# Nanobody variants modelled against UPF0212 protein FQU85_11945

Target, UPF0212 protein FQU85_11945 from Halobacteria: MDRRVVLEAAVPVYDVDTADEAVRIAIAKTGDSLNPDLNYVDIGPATRECPNCGEPENAAFVAADEGLVALELELTVYNVERDEHAARIARSELGRHLADVPLAVLDVADA

Starting nanobody (the binder), numbered sequentially along the chain: DVQLVESGGGLVNPGGSLRLSCAASGRTFSTYAMGWFRQAPGKEREFVVAIRSDGIIYDAVSLEGRFTISRDNAKNTVYLQINSLRPEDTAVYYCASGPSQLIIALVVPEQYDYWGQGTLVTVSS

Predicted structure:
Amino acid sequence: MDRRVVLEAAVPVYDVDTADEAVRIAIAKTGDSLNPDLNYVDIGPATRECPNCGEPENAAFVAADEGLVALELELTVYNVERDEHAARIARSELGRHLADVPLAVLDVADA
Amino acid sequence: DVQLVESGGGLVNPGGSLRLSCAASGRTFSTYAMGWFRQAPGKEREFVVAIRSDGIIYDAVSLEGRFTISRDNAKNTVYLQINSLRPEDTAVYYCASGPSQLIIALVVPEQYDYWGQGTLVTVSS
Repeated sequence: MDRRVVLEAAVPVYDVDTADEAVRIAIAKTGDSLNPDLNYVDIGPATRECPNCGEPENAAFVAADEGLVALELELTVYNVERDEHAARIARSELGRHLADVPLAVLDVADA
Repeated sequence: DVQLVESGGGLVNPGGSLRLSCAASGRTFSTYAMGWFRQAPGKEREFVVAIRSDGIIYDAVSLEGRFTISRDNAKNTVYLQINSLRPEDTAVYYCASGPSQLIIALVVPEQYDYWGQGTLVTVSS
């Protein structure tokens, strides 16, 4: 059974001035880190509402030429029996390519 | 007002294990995100691991899963289990608490409202 796994990552970027710039650079940096081994991972800015107020949350903090960007990563894990196994595989594969980047599995569903 | 008190630090041998505790008082523990940071001598405070109020855990991948967070809402306490201790893990470990559940807030010390005093972990070389 194939499983779709969604993760959230906090990706640091440097030499950026705006949130929009930080997001673009974070997506590019992440894509470069995953290529070519994980070139099938979908990468985009995280889209979340604040759990306390319902307002859209910012995908990036920018201060002093540095940024921290929340990215949403999505991939399919093939031929797995359980959601927990799919989550562990996805977390491990992405973690090997994204050193020092905090990750969390947000969702696992049938692909 | 939230007060956080860390405990459990000490001197340990390489390869050993240690469990730190962070007791919270003052406010409900269950609605806050909790995080652990560490600061080695001469270095900046470093994110280790955090747990959201819904139980989702974010950790620094460079620490190779050796650091495990858990929370006990009945005791208003969060724990940090440190396994396979290495000399480079020597640091003051800090517990922190804040209302934000965003990953980019959880990994930034400035986004946490409350901090403990720290507990020293020394791993012999």

All structures and binding outcomes described here are computed predictions, not measurements.

1. Q111E introduces an acid in the binder's CDR3, where the glutamine rests against target F61. Predicted binding is essentially unchanged, and the starting design remains the incumbent, the best design so far. The glutamate finds no lasting partner, while binder T31 gains a backbone hydrogen bond to target N52. The contact between Q111 and the target therefore appears dispensable.

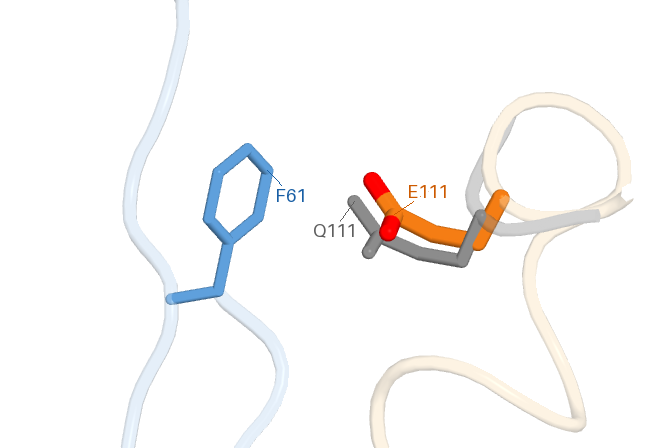
Q111E beside target F61, with the old side chain in gray, the new one in orange and the target in blue. These views use one predicted model apiece and draw its polar contacts as dashes; the text goes by what most predictions agree on, which may be fewer bonds.

2. I103W enlarges a CDR3 residue that nestles among target E8, A9, A10, A70 and P102. The variant is a poorer predicted binder and is discarded. It cannot be placed reliably on the target, so its contacts are unknown. A site that accommodates a branched aliphatic side chain may have too little room for an indole.

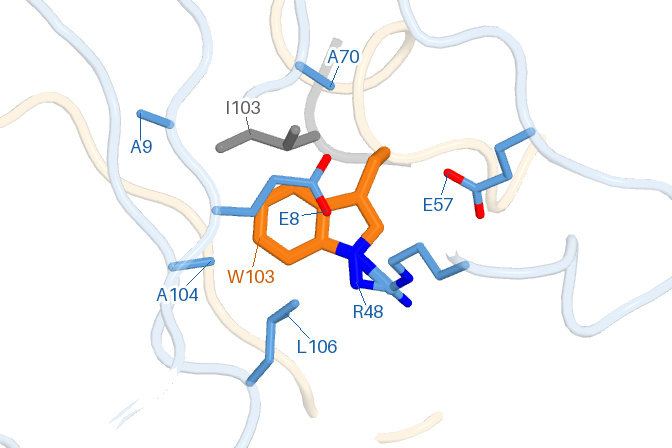
I103W with target E8, A9, R48, E57, A70, A104 and L106.

3. P99G removes a CDR3 proline that only grazes target N52. Affinity is expected to stay about the same, and the incumbent stands. Glycine is equally marginal at the interface. Binder T31 and S53 gain hydrogen bonds to target N52, and D59 gains one to target L103, but L102 leaves target R48 and Q111 leaves target F61. These shifts may offset one another.

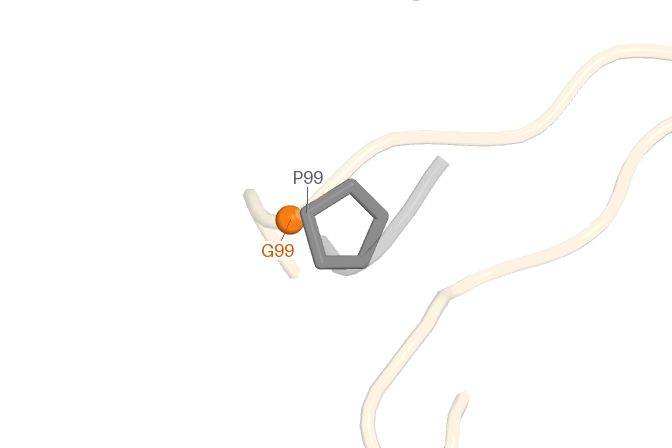
P99G, with no target residue near enough to be drawn.

4. R52G removes a CDR2 arginine whose positive charge lies near that of target R48. The mutation is expected to enhance affinity, and this variant becomes the incumbent. Glycine makes no sustained contact, but binder D54 now forms a salt bridge with target R48, and binder Y58 moves its hydrogen bond from target E8 to R48. Binder T31 also bonds to target N52. Removing the arginine probably relieves repulsion and opens the target's R48 to more suitable partners.

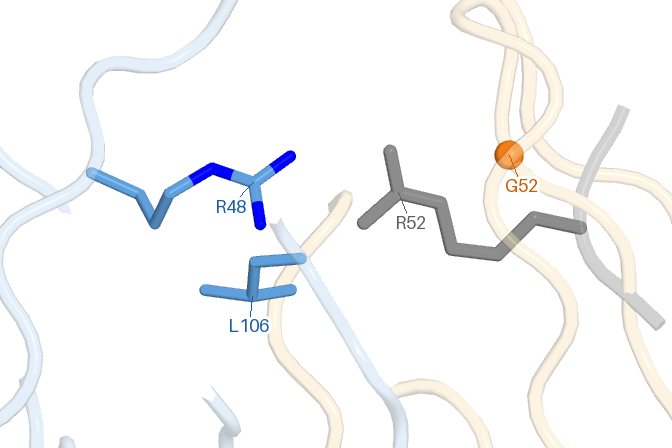
R52G with target R48 and L106.

5. Q111L places a hydrophobic side chain at the CDR3 position where glutamine meets target F61. The result is a predicted loss, and the mutation is not retained. Leucine still touches the target's phenyl ring, so the contacts do not explain the decline. Since glutamate was tolerated, this position may favor a polar residue for reasons other than direct contact.

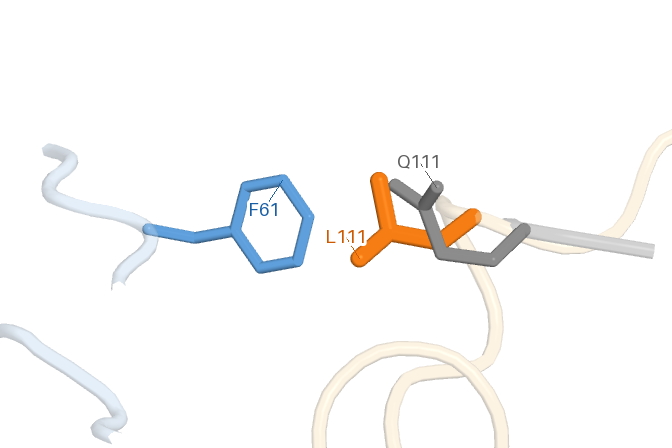
Q111L beside target F61.

6. S100D replaces a CDR3 serine that hydrogen-bonds to target E57. The variant is predicted to bind better and takes over as the incumbent, carrying R52G/S100D. Aspartate has no persistent target partner, and binder Q101 also loses its backbone bond to target E57. Elsewhere, framework F47 settles against target P102 and binder S53 bonds to target N52, while binder L102 leaves target R48. The benefit may be indirect, arising from a shift in the loop, because the aspartate's own contacts do not account for it.

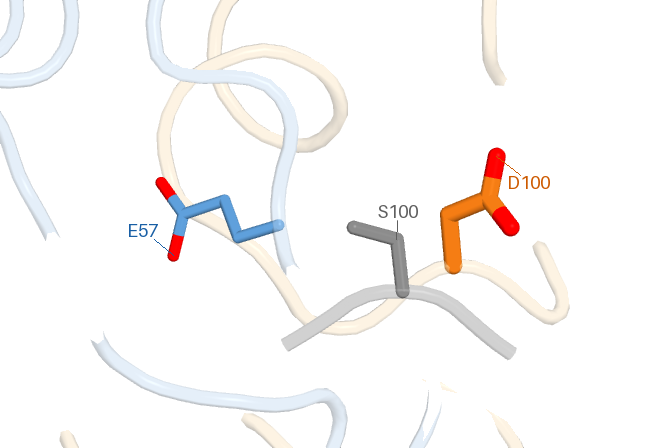
S100D beside target E57.

7. L102F puts an aromatic ring in place of a CDR3 leucine lying against target C50 and E57. This is expected to reduce affinity, so leucine stays. Phenylalanine only skims target E57, binder T31 and S53 lose their hydrogen bonds to target N52, and binder Q101 parts from target P51. New contacts from binder D100 and V107 do not appear to compensate. The rigid ring probably fits this surface less well than leucine.

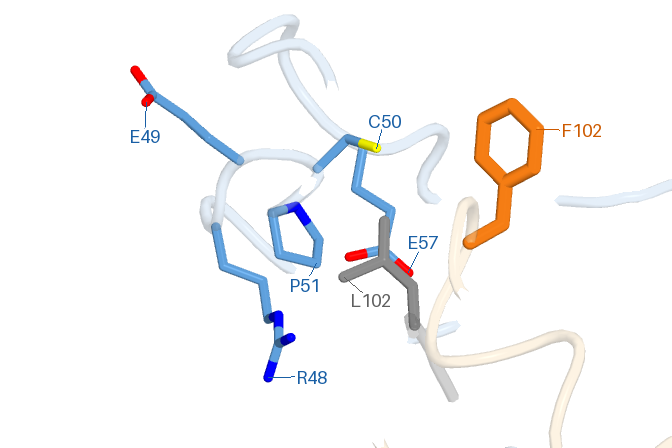
L102F with target R48, E49, C50, P51 and E57.

8. D59E lengthens a CDR2 acid that forms a salt bridge with target R91 and a backbone-to-backbone hydrogen bond with target L103. A predicted gain follows, and the incumbent becomes R52G/D59E/S100D. Glutamate preserves both interactions and also lies against target R91. In CDR3, L102 now contacts target R48 and A70, and I103 gains a backbone bond to target E8, although hydrogen bonds to target N52 and D100 are lost. The extra methylene plausibly lets the acid reach the helix bearing R91 while CDR3 seats more closely.

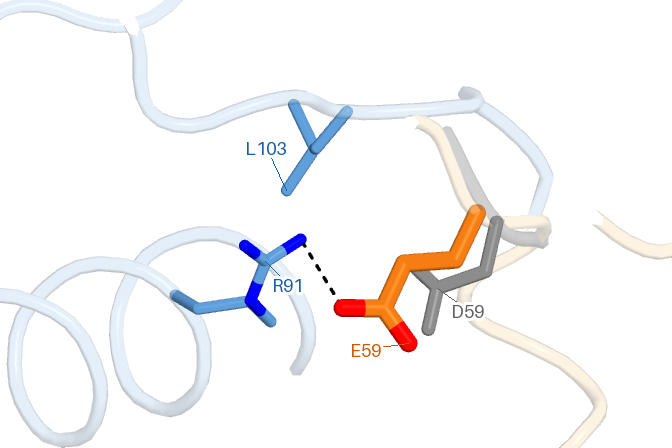
D59E with target R91 and L103.

9. I104W enlarges a CDR3 residue that covers target A10, A59, A60, F61, L68, V69 and A70. The variant is a better predicted binder, making R52G/D59E/S100D/I104W the incumbent. Tryptophan retains most of this patch, giving up target A10 and V69, and adds a hydrogen bond to the backbone of target N58. Binder A105, V108 and Q111 no longer touch target F61. The indole probably suits this broad, alanine-rich surface because it combines a large nonpolar face with a hydrogen-bond donor.

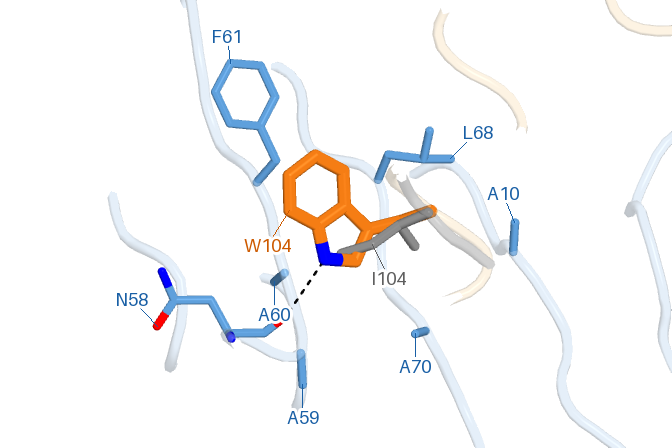
I104W with target A10, N58, A59, A60, F61, L68 and A70.

10. L102F is tested again on the current incumbent, where this CDR3 leucine contacts target R48, E57 and A70 and makes a backbone hydrogen bond to target E57. The predicted loss is large, and the variant is rejected. Phenylalanine keeps that bond and touches target E57 and N58, but not R48 or A70. Neighboring binder I103 loses its bond to target E8 and its contacts with target P102 and L103. The ring seems to disturb the adjacent residue, which may cost more now that I103 is more fully engaged.

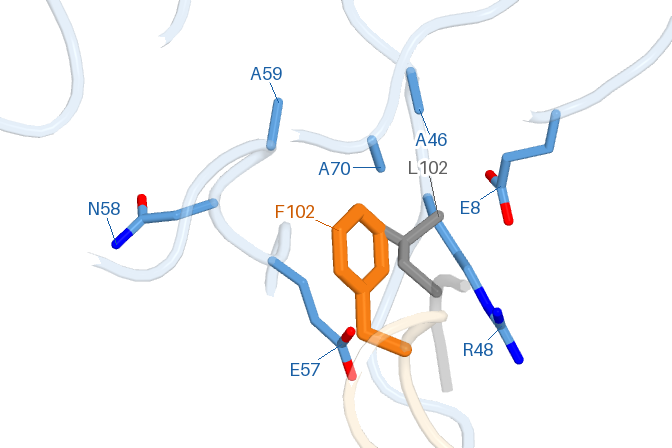
L102F with target E8, A46, R48, E57, N58, A59 and A70.

11. Q101D makes an acid of a CDR3 glutamine that lightly brushes target R48 and E57. The variant is predicted to bind much worse and is set aside. Aspartate holds no stable contact, and binder L102 loses its grip on target R48 and E57, including the backbone bond. Binder Y58 gains contacts with target E8 and P102. A negative charge near target E57, and next to the binder's own D100, may push this stretch of the loop out of position.

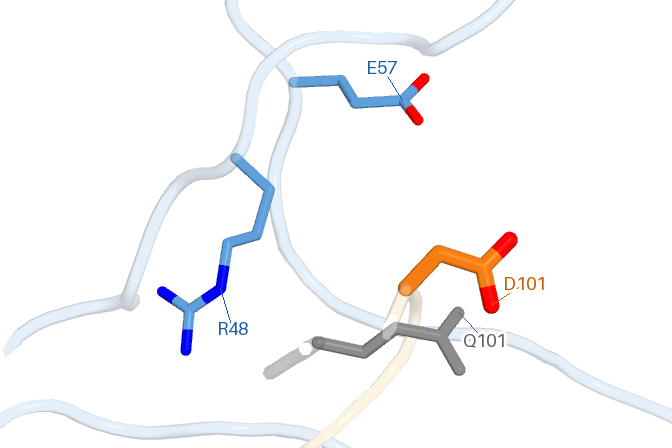
Q101D with target R48 and E57.

12. Y58V shrinks a CDR2 tyrosine that leans on target A104. Affinity is expected to fall sharply, and the incumbent is unchanged. No dependable binding arrangement emerges, so new contacts cannot be assigned. The tyrosine may matter more than its modest contact suggests, perhaps by filling space over the target strand that valine cannot reach.

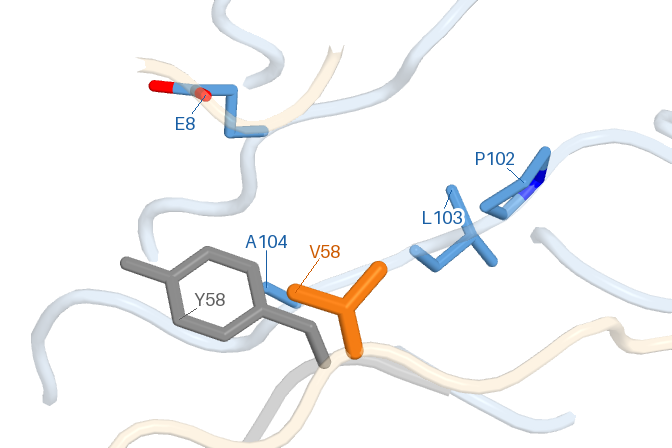
Y58V with target E8, P102, L103 and A104.

13. Y58D substitutes a short acid for the same CDR2 tyrosine against target A104. This too is a much poorer predicted binder and is dropped. Its position on the target is again uncertain. Loss of the aromatic ring is the likely common cause for both substitutions, and aspartate might additionally be repelled by target E8.

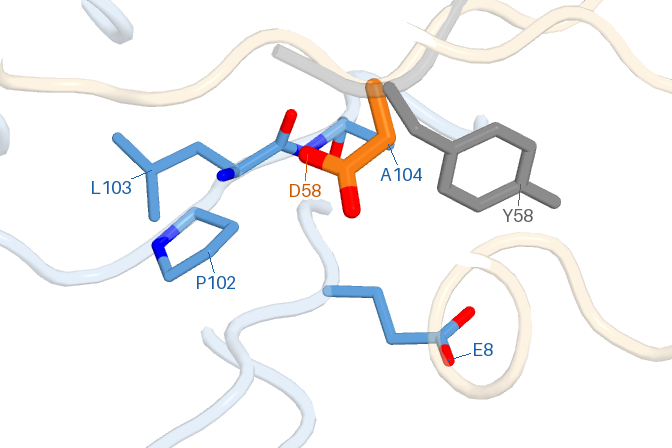
Y58D laid onto the incumbent's pose, with target E8, P102, L103 and A104.

14. I57T introduces a smaller, polar residue in CDR2, where isoleucine makes only glancing contact with target L103, A104 and V105. The mutation is expected to reduce affinity greatly and is not carried forward. Threonine touches the same residues just as lightly, so local contacts do not explain the result. Further away, binder Y58 engages target E8, while binder L102 loses target R48, target A70 and its backbone bond to target E57. Isoleucine may support the CDR2 conformation and thereby the orientation of the whole nanobody.

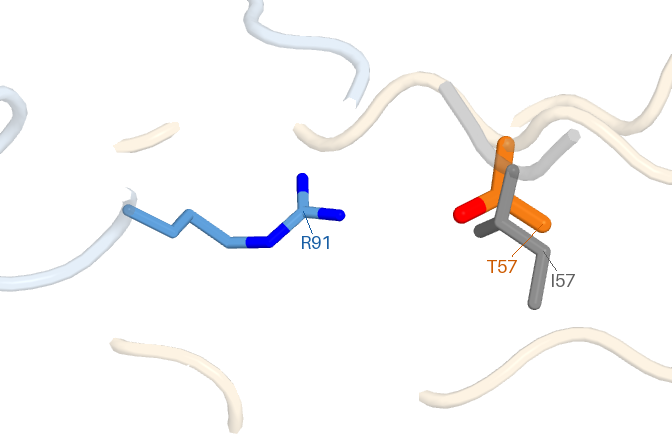
I57T with target R91.

15. Q101E places a longer acid at the CDR3 position where glutamine brushes target R48 and E57. The outcome is a predicted loss, less severe than with aspartate, and glutamine is retained. The new residue makes a backbone hydrogen bond to target R48, but its charge sits close to target E57, and binder L102 again loses its backbone bond there. Both acids thus disrupt the same interaction, consistent with repulsion from the target's glutamate.

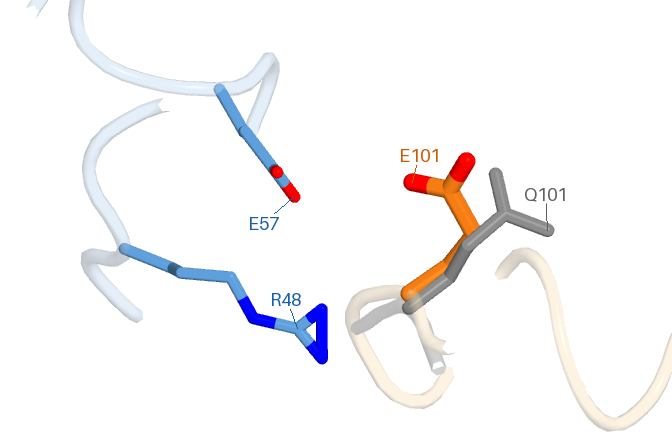
Q101E with target R48 and E57.

16. L102Y introduces a phenol in place of the CDR3 leucine that contacts target R48, E57 and A70 and bonds through its backbone to E57. The variant is predicted to bind far worse, leaving the incumbent in place. Tyrosine hydrogen-bonds to target E57 but lacks the leucine's packing. Binder I103 loses its bond to target E8 and its contacts with target A9 and P102, while binder Y58 engages E8. As with phenylalanine, aromatic bulk probably unsettles this part of CDR3.

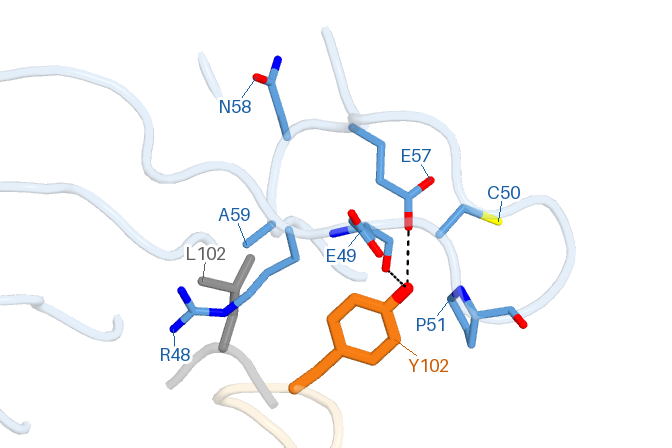
L102Y with target R48, E49, C50, P51, E57, N58 and A59.

The best design overall is R52G/D59E/S100D/I104W. It shows a large predicted gain over the starting nanobody, and its modelled interface is of moderate confidence.

Final sequence: DVQLVESGGGLVNPGGSLRLSCAASGRTFSTYAMGWFRQAPGKEREFVVAIGSDGIIYEAVSLEGRFTISRDNAKNTVYLQINSLRPEDTAVYYCASGPDQLIWALVVPEQYDYWGQGTLVTVSS

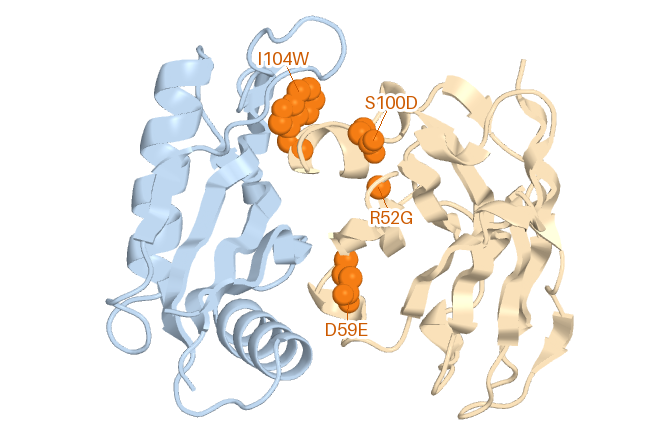
The final complex, with the target in pale blue, the binder in pale orange and the side chains that differ from the start as orange spheres.

Against this target, the predictions favor a hydrophobic CDR3 segment with a particular side-chain size at each position. Binder position 102 prefers leucine to phenylalanine or tyrosine beside target R48, E57 and A70. Position 103 prefers isoleucine to tryptophan against target E8 to A10 and P102. Position 104 benefits from tryptophan, which covers the patch around target F61 and L68 and bonds to the backbone of target N58.

In CDR2, the predictions favor glutamate at 59 for the salt bridge with target R91, tyrosine at 58 over target A104, and isoleucine at 57 despite its light contact. Binder F47, I56, V61 and V107 add nonpolar contacts around target G95, P102, L103 and L106, although no variant tests them.

The modelled results also argue against like charges across the interface: glycine is preferred to arginine at binder position 52 near target R48, and glutamine to either acid at 101 near target E57. Aspartate is nevertheless favored at binder position 100, where it makes no lasting contact. Leucine at 111 is best avoided, whereas glutamate there and glycine at 99 make little predicted difference.